# Designing a minibinder against protein-arginine-phosphatase

Our target was protein-arginine-phosphatase from Sporomusaceae.

Target sequence: MFKIVFVCTGNTCRSPMAAALLTELAARAGLAGSIHVESAGIAAGRQPASAGAQAVMRQAGLNLDKHYSRQLSLAQLQNADLILTMTLAHKQTAASMAPGLAGKIYTLAELAGQAGDVVDPYGGSEVQYRNCARQIQQYLQAAWGKIVTLAGKK

Starting binder sequence: SLSAEELLKKLLRIFYKYHKVYRAKGGKMTEEESIKLFYKLAKKENFKVTKKILKIFKYFIKA

Predicted starting complex, target first:
Amino acid sequence: MFKIVFVCTGNTCRSPMAAALLTELAARAGLAGSIHVESAGIAAGRQPASAGAQAVMRQAGLNLDKHYSRQLSLAQLQNADLILTMTLAHKQTAASMAPGLAGKIYTLAELAGQAGDVVDPYGGSEVQYRNCARQIQQYLQAAWGKIVTLAGKK
Amino acid sequence: SLSAEELLKKLLRIFYKYHKVYRAKGGKMTEEESIKLFYKLAKKENFKVTKKILKIFKYFIKA
Repeated sequence: MFKIVFVCTGNTCRSPMAAALLTELAARAGLAGSIHVESAGIAAGRQPASAGAQAVMRQAGLNLDKHYSRQLSLAQLQNADLILTMTLAHKQTAASMAPGLAGKIYTLAELAGQAGDVVDPYGGSEVQYRNCARQIQQYLQAAWGKIVTLAGKK
Repeated sequence: SLSAEELLKKLLRIFYKYHKVYRAKGGKMTEEESIKLFYKLAKKENFKVTKKILKIFKYFIKA
């Protein structure tokens, strides 16, 4: 089982959407038994996914109804095969908290062969949440070949 | 009592809660304001802010 953890700040918007989208992508490719996806936040309480994230995922035929935010732990970082952060600042924070694990921490954009951050939609409109989800989906599609290759080598 | 790592995570969660409230009121915290708030929160918990902790926090506020 290849374990992927998505990381953002609060684990209520970006990283739960990324986890739902990659889980769906893996299922459609017949890889649900090979790729396990989680998400966590650097400063997460225990909260449901934001209303905006829930709404956008439902529009995609997915749901976050059972999602509760979780605090990123050292154990989760150690057990992950790949850690994908929404922003460079998230990557730098996680790497500083766990320097020995920096080699498996990438931004999602980096893994997609691109530069940039997934912008925080918090407090924004439905359109901003949709744009955020679309950006995440585009990065995941661009990174998919690398993800499959890495999962196959485990 | 909480370990140093667990207390740092707690302080980051509390800071983020204040940051969201501040942002909702149309404000934008500078780095200096953020560091000042973090020290205030750390003082309440008798948590020593080392150079390493400050470095982690500075990355965190850019996230």

Every structure and every effect on binding described here was predicted by computation, not measured.

## Y to F at position 59

We begin in the binder's third helix, where Y to F at position 59 raised predicted affinity sharply. Y59 had rested against the target's Q92 and T93, and F59 reached S96 as well. Removing the hydroxyl may have let the ring settle more comfortably there.

The whole binder also repositioned. Its L8 met the target's L74 and M97, and its L12 met Q71. Meanwhile, binder K9 lost its packing with Q71 and its hydrogen bond to the L72 backbone, and binder R13 left A43. This design became the baseline, the one to build on and compare against.

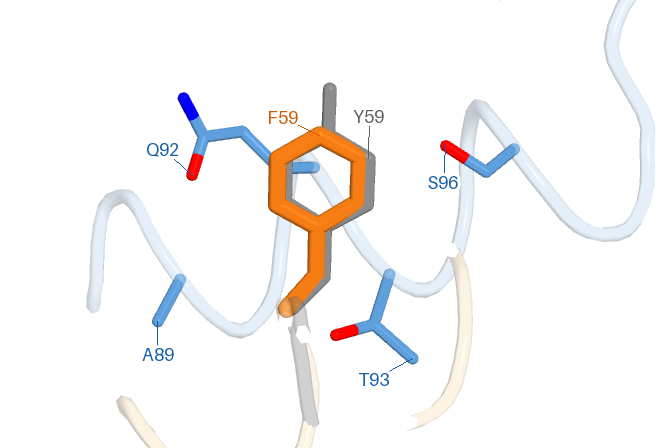
Y to F at position 59 near target A89, Q92, T93 and S96, with the old side chain gray, the new one orange and target residues blue. Each close-up shows one of several predicted models, with close polar atoms joined by dashes; the discussion ignores those that don't recur across predictions.

## L to F at position 11

In the first helix, L to F at position 11 made predicted affinity fall steeply. L11 had no lasting contact with the target, and with F11 the binder could not be placed reliably. The contacts offered no explanation, and the baseline stayed.

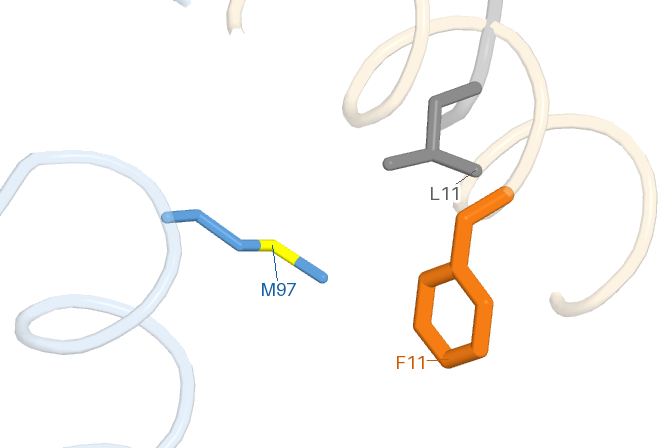
L to F at position 11, with target M97.

## F to Y at position 15

With F to Y at position 15, also in the first helix, the design underperformed in silico. Both rings lay against the target's I42 and M97, but binder F59 now lost T93 and S96. A hydroxyl may have been awkward beside those nonpolar side chains, unsettling the nearby interface. We kept F15.

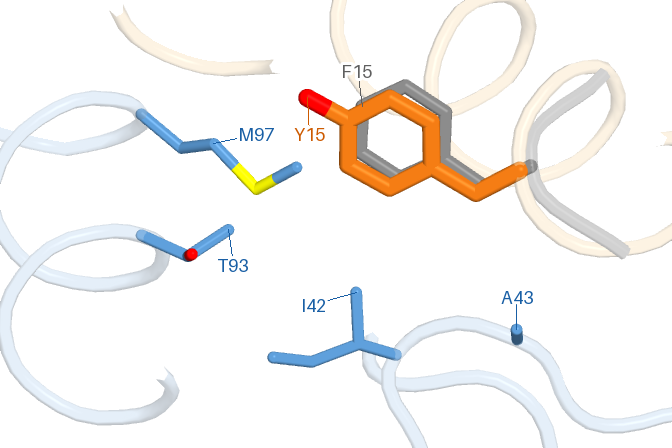
F to Y at position 15, with target I42, A43, T93 and M97.

## R to Q at position 13 and A to F at position 63

Combining R to Q at position 13 with A to F at position 63 lowered predicted affinity greatly. R13 had only grazed the target's Q71, while A63, at the binder's tip, had nestled against A89 and H90. The new design had no dependable binding arrangement. A ring might have crowded the tip, but neither substitution was tested alone, and both were dropped.

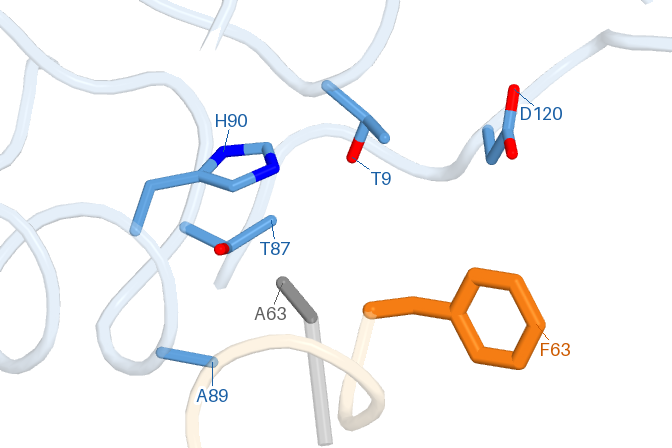
A to F at position 63, with target T9, T87, A89, H90 and D120.

## K to L at position 9

K to L at position 9 underperformed badly in silico. In the baseline, this first-helix lysine merely brushed the target's Q71, yet with leucine the binder's placement became uncertain. So faint a contact hardly explained the result, though a charged, water-friendly side chain may have suited this edge. K9 stayed.

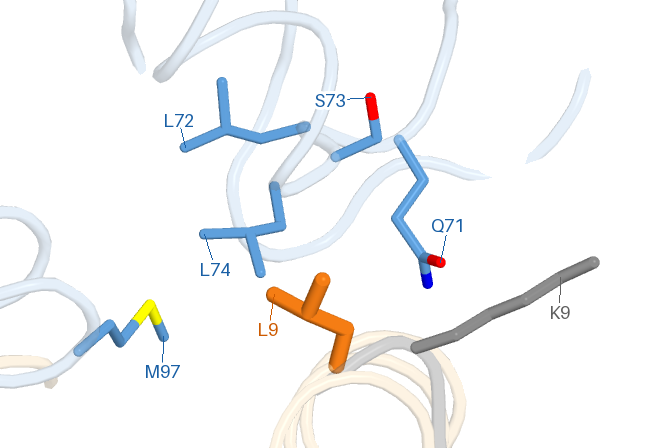
K to L at position 9, overlaid on the earlier design's pose, with target Q71, L72, S73, L74 and M97.

## E to S at position 45

Now to the binder's second helix, where predicted affinity rose with E to S at position 45. Neither side chain made sustained contact with the target, so the interface did not explain the gain. Removing a negative charge might have acted indirectly. This design became the baseline.

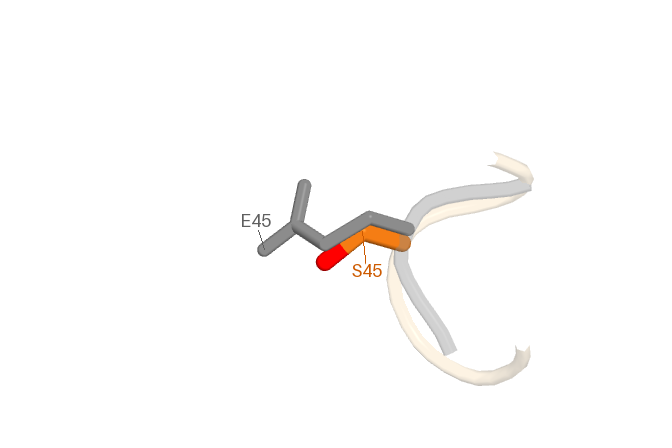
E to S at position 45, with no target residue near enough to show.

## F to L at position 15

F to L at position 15 brought predicted affinity down. F15 had sat against the target's I42, whereas L15 only skimmed I42, A43 and M97. Binder L12 picked up I42 and a backbone hydrogen bond to Q71, but that apparently did not compensate. Leucine preserved the nonpolar character while probably filling the space less well. The baseline was unchanged.

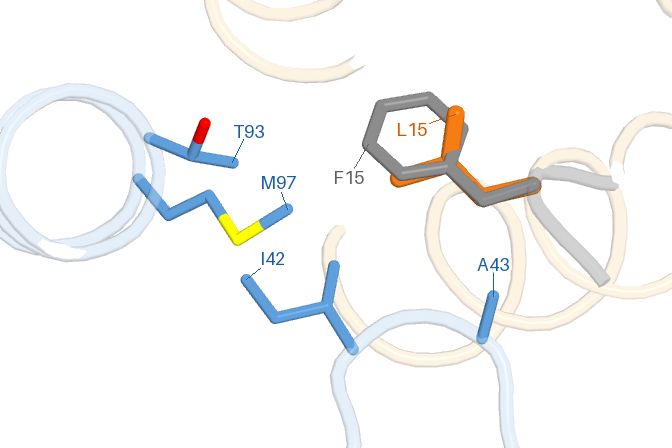
F to L at position 15, with target I42, A43, T93 and M97.

## F to N at position 59

The design carrying F to N at position 59 underperformed in silico. The ring had spanned the target's Q92, T93 and S96, but asparagine held only Q92. Binder L12 also traded L72 for I42 and gained a backbone hydrogen bond to Q71. Taken with the earlier tyrosine, this suggested that position 59 preferred a broad, wholly nonpolar side chain. F59 remained.

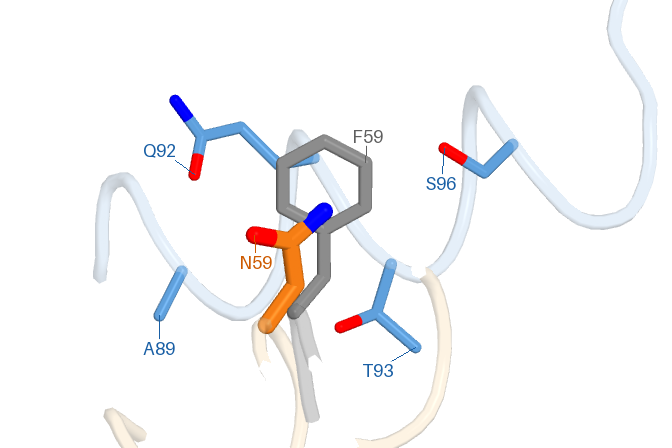
F to N at position 59, with target A89, Q92, T93 and S96.

## L to F at position 12

Predicted affinity fell a long way with L to F at position 12. From the first helix, L12 had fitted against the target's Q71, L72 and M97. F12 retained Q71 and M97 but exchanged L72 for I42, and the binder moved on the target. The ring was probably too bulky for the original fit, and it was not kept.

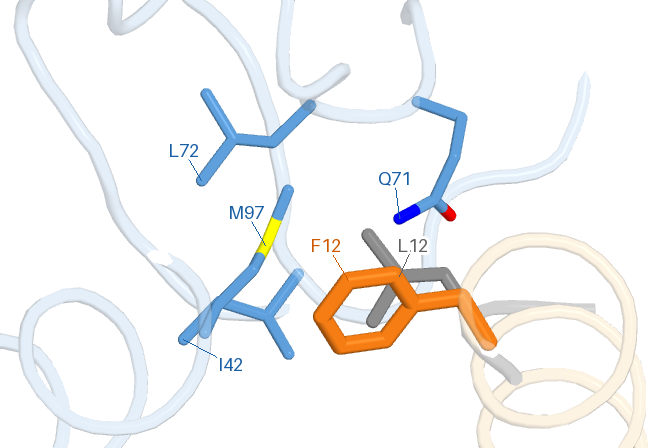
L to F at position 12, with target I42, Q71, L72 and M97.

## F to I at position 60

In the third helix, F to I at position 60 caused a large fall in predicted affinity. F60 had lain against the target's T9, I42 and A43, with a backbone hydrogen bond to T93. With isoleucine, no convincing bound arrangement emerged. A shorter, branched side chain presumably could not replace that flat ring, so F60 stayed.

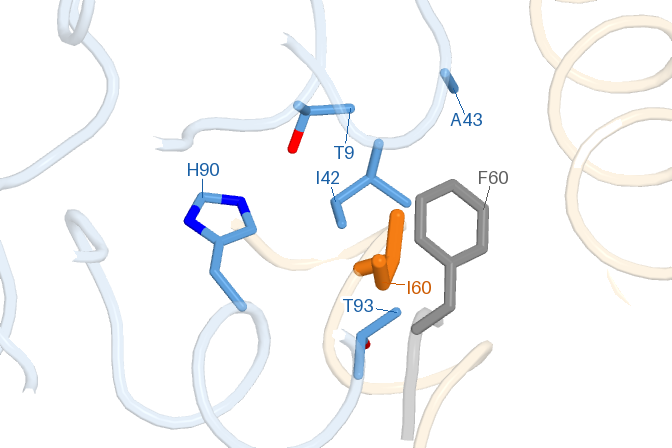
F to I at position 60, with target T9, I42, A43, H90 and T93.

## L to V at position 12

L to V at position 12 left predicted affinity essentially unchanged. Valine gave up the target's L72, kept Q71 and M97, and formed a backbone hydrogen bond to Q71. Nearby, binder L8 reached S73 and binder L11 reached M97, perhaps offsetting the loss. A smaller aliphatic side chain seemed acceptable, but the baseline retained L12.

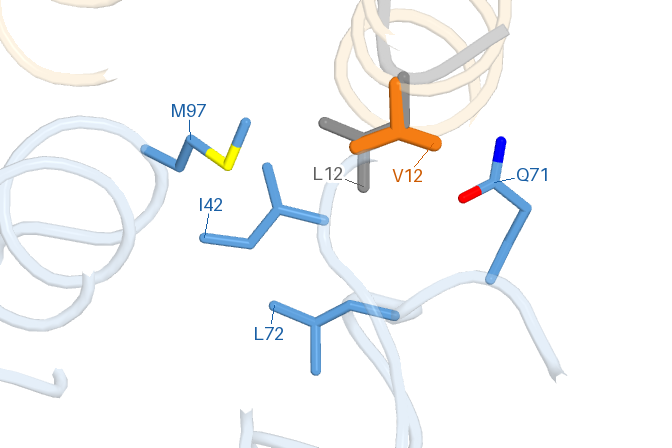
L to V at position 12, with target I42, Q71, L72 and M97.

## F to M at position 15

With M in place of F at position 15, the design underperformed by a wide margin in silico. The ring's contact with the target's I42 gave way to glancing touches on I42, A43 and T93, and binder L12 swapped L72 for I42. Flexible methionine, like leucine and tyrosine, seemed a poorer fit here than a rigid, nonpolar ring. We stayed with the baseline.

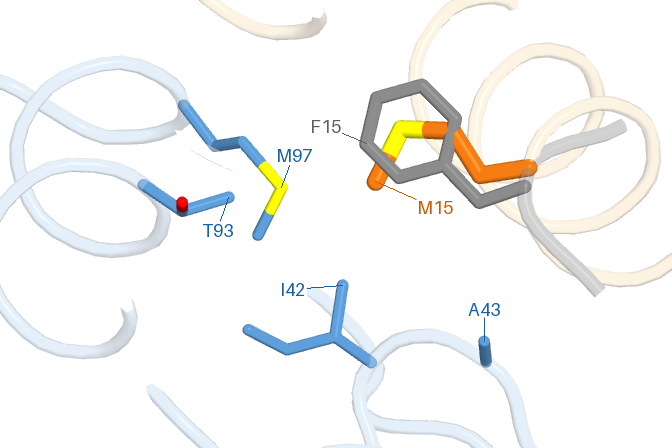
F to M at position 15, with target I42, A43, T93 and M97.

## L to K at position 12

L to K at position 12 sent predicted affinity sharply down. Like leucine, lysine lay against the target's Q71 and M97, and it added hydrogen bonds to Q71 and the L72 backbone in place of the L72 packing. Binder F60 gained T93, while binder L8 lost L74. Notice that new hydrogen bonds were not enough, perhaps because partly burying a charge cost more than they returned. L12 stayed.

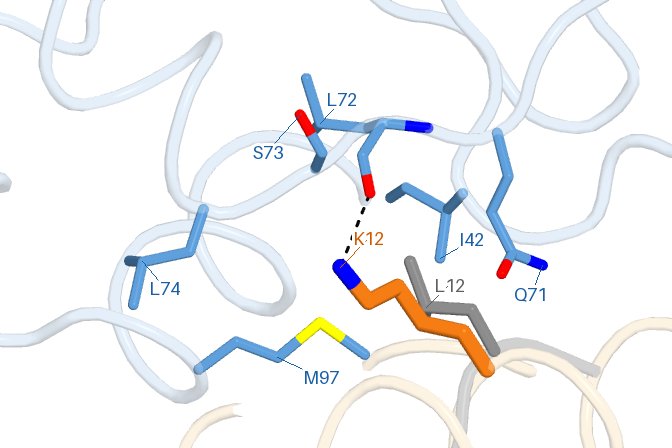
L to K at position 12, with target I42, Q71, L72, S73, L74 and M97.

## L to F at position 8 and F to L at position 15

Together, L to F at position 8 and F to L at position 15 outperformed the baseline in silico. In the first helix, L8 had touched the target's L74 and M97, and F8 extended that to L72, S73 and L77. L15 only brushed I42 and A43, where F15 had rested on I42. Elsewhere, binder L11 gained M97, L12 gained a backbone hydrogen bond to Q71, and F60 gained T93.

Recall that L15 alone had underperformed this same baseline. That pointed to F8 as the source of the gain, plausibly because its ring covered more of a leucine-rich patch, although F8 was never tested with F15. Both substitutions entered the new baseline.

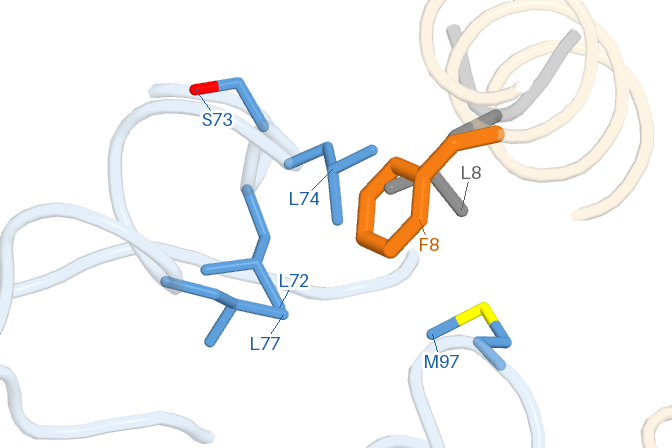
L to F at position 8, with target L72, S73, L74, L77 and M97.

## A to K at position 24

Predicted affinity held steady with A to K at position 24. Neither residue at this first-helix site engaged the target consistently, so the added charge probably just faced water. The substitution was not carried forward.

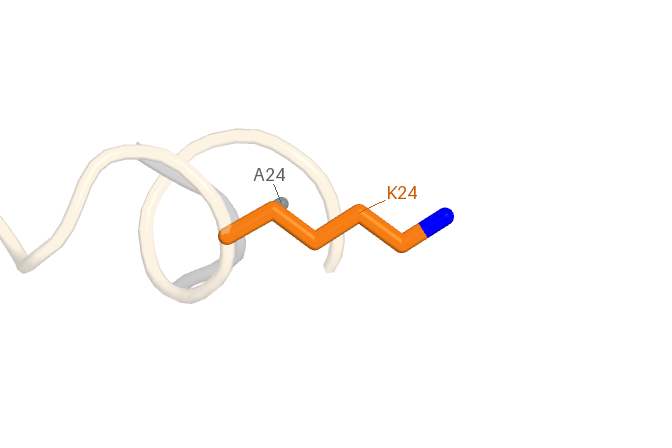
A to K at position 24, with no target residue near enough to show.

## L to F at position 11, on the F8 and L15 baseline

This time, L to F at position 11 performed about level with the baseline in silico. Both side chains rested on the target's M97. Binder I56 gained T93, while F59 and F60 lost it. The same substitution had been very costly earlier, so its effect apparently depended on the surrounding sequence. We kept L11.

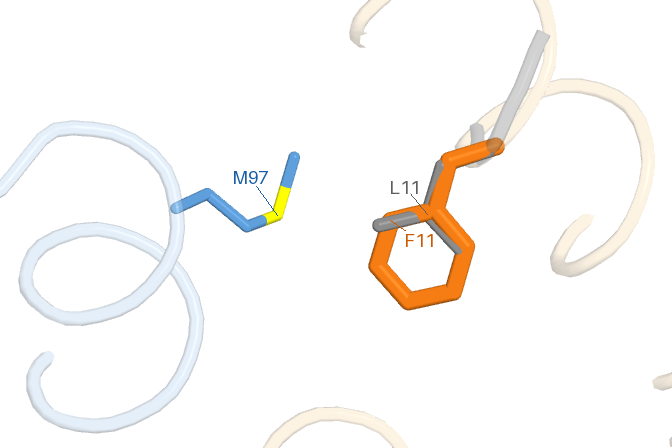
L to F at position 11, with target M97.

## L to R at position 7

L to R at position 7 made no appreciable difference to predicted affinity. Neither side chain had a persistent partner on the target. This first-helix site seemed to tolerate a charge because it lay outside the interface, and the baseline stood.

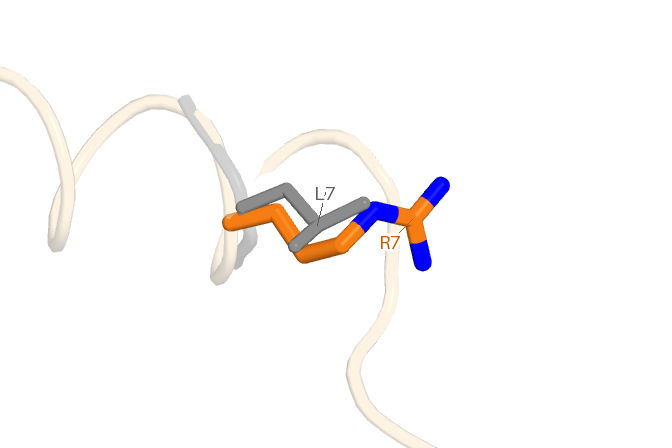
L to R at position 7, with no target residue near enough to show.

## T to S at position 30

In a binder loop, T to S at position 30 left predicted affinity much as it was. Both small polar residues stayed clear of the target. Binder A63 lost its contact with the target's A89, at no evident cost. T30 was retained.

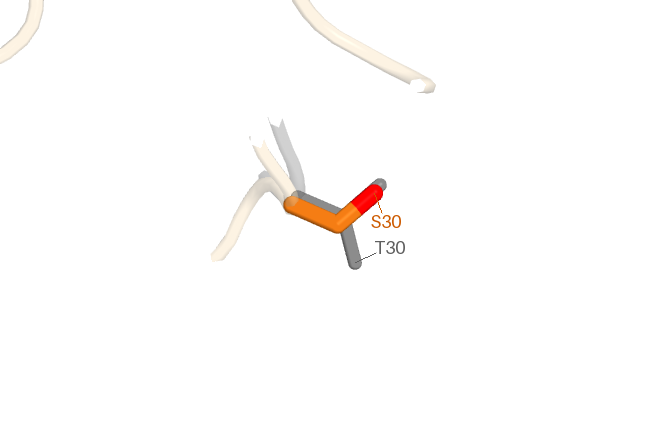
T to S at position 30, with no target residue near enough to show.

## L to F at position 11 and N to G at position 46

Pairing L to F at position 11 with N to G at position 46 roughly matched the baseline in silico. F11 met the target's M97 as leucine had, and the binder's loop position 46 remained outside the interface. As with F11 alone, contact with T93 passed from binder F59 and F60 to I56. Binder R23 also lost its salt bridge with D120, without an apparent penalty. Neither substitution was kept.

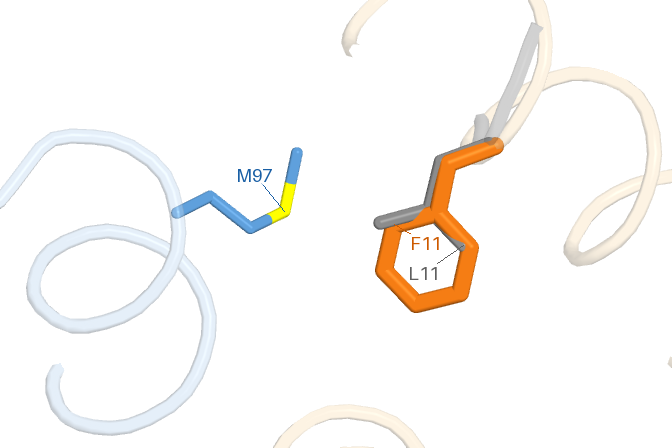
L to F at position 11, with target M97.

## What the predictions favored on this target

The best design carried L to F at position 8, F to L at position 15, E to S at position 45 and Y to F at position 59. It far outperformed the starting binder in silico, and its interface was predicted with confidence.

Final binder sequence: SLSAEELFKKLLRILYKYHKVYRAKGGKMTEEESIKLFYKLAKKSNFKVTKKILKIFKFFIKA

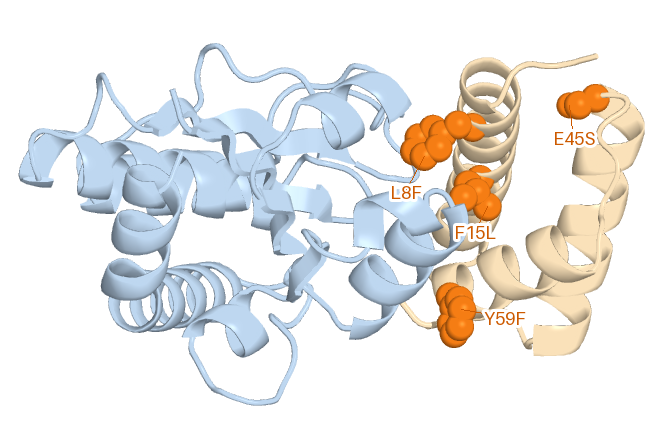
The final complex, with the target pale blue, the binder pale orange and side chains that differ from the start as orange spheres.

So what did this target want? The predictions favored nonpolar side chains of the right shape on the binder's first and third helices. F8 covered the target's L72, S73, L74, L77 and M97, and binder L11, L12 and I56 also gathered around M97. Position 12 suited leucine or valine, rather than a ring or a lysine. Binder F59 lay across Q92, T93 and S96, where tyrosine and asparagine did less well, and F60 met T9, I42, A43 and T93, where isoleucine was a poor replacement. At position 15, phenylalanine beat every lone replacement tried, and leucine was carried forward only alongside F8.

Around that core, binder Y16 lay along the target's A43 to G45, H19 met T9 and A43, and A63 met A89 and H90, though none of these was varied alone. Binder R23 touched Y122 and formed a seemingly dispensable salt bridge with D120. The predictions also favored lysine over leucine at position 9 and serine over glutamate at position 45, for reasons the contacts left open. Above all, they favored keeping the rings at positions 8, 59 and 60, and avoiding extra bulk or charge at position 12 and polar groups at positions 15 and 59.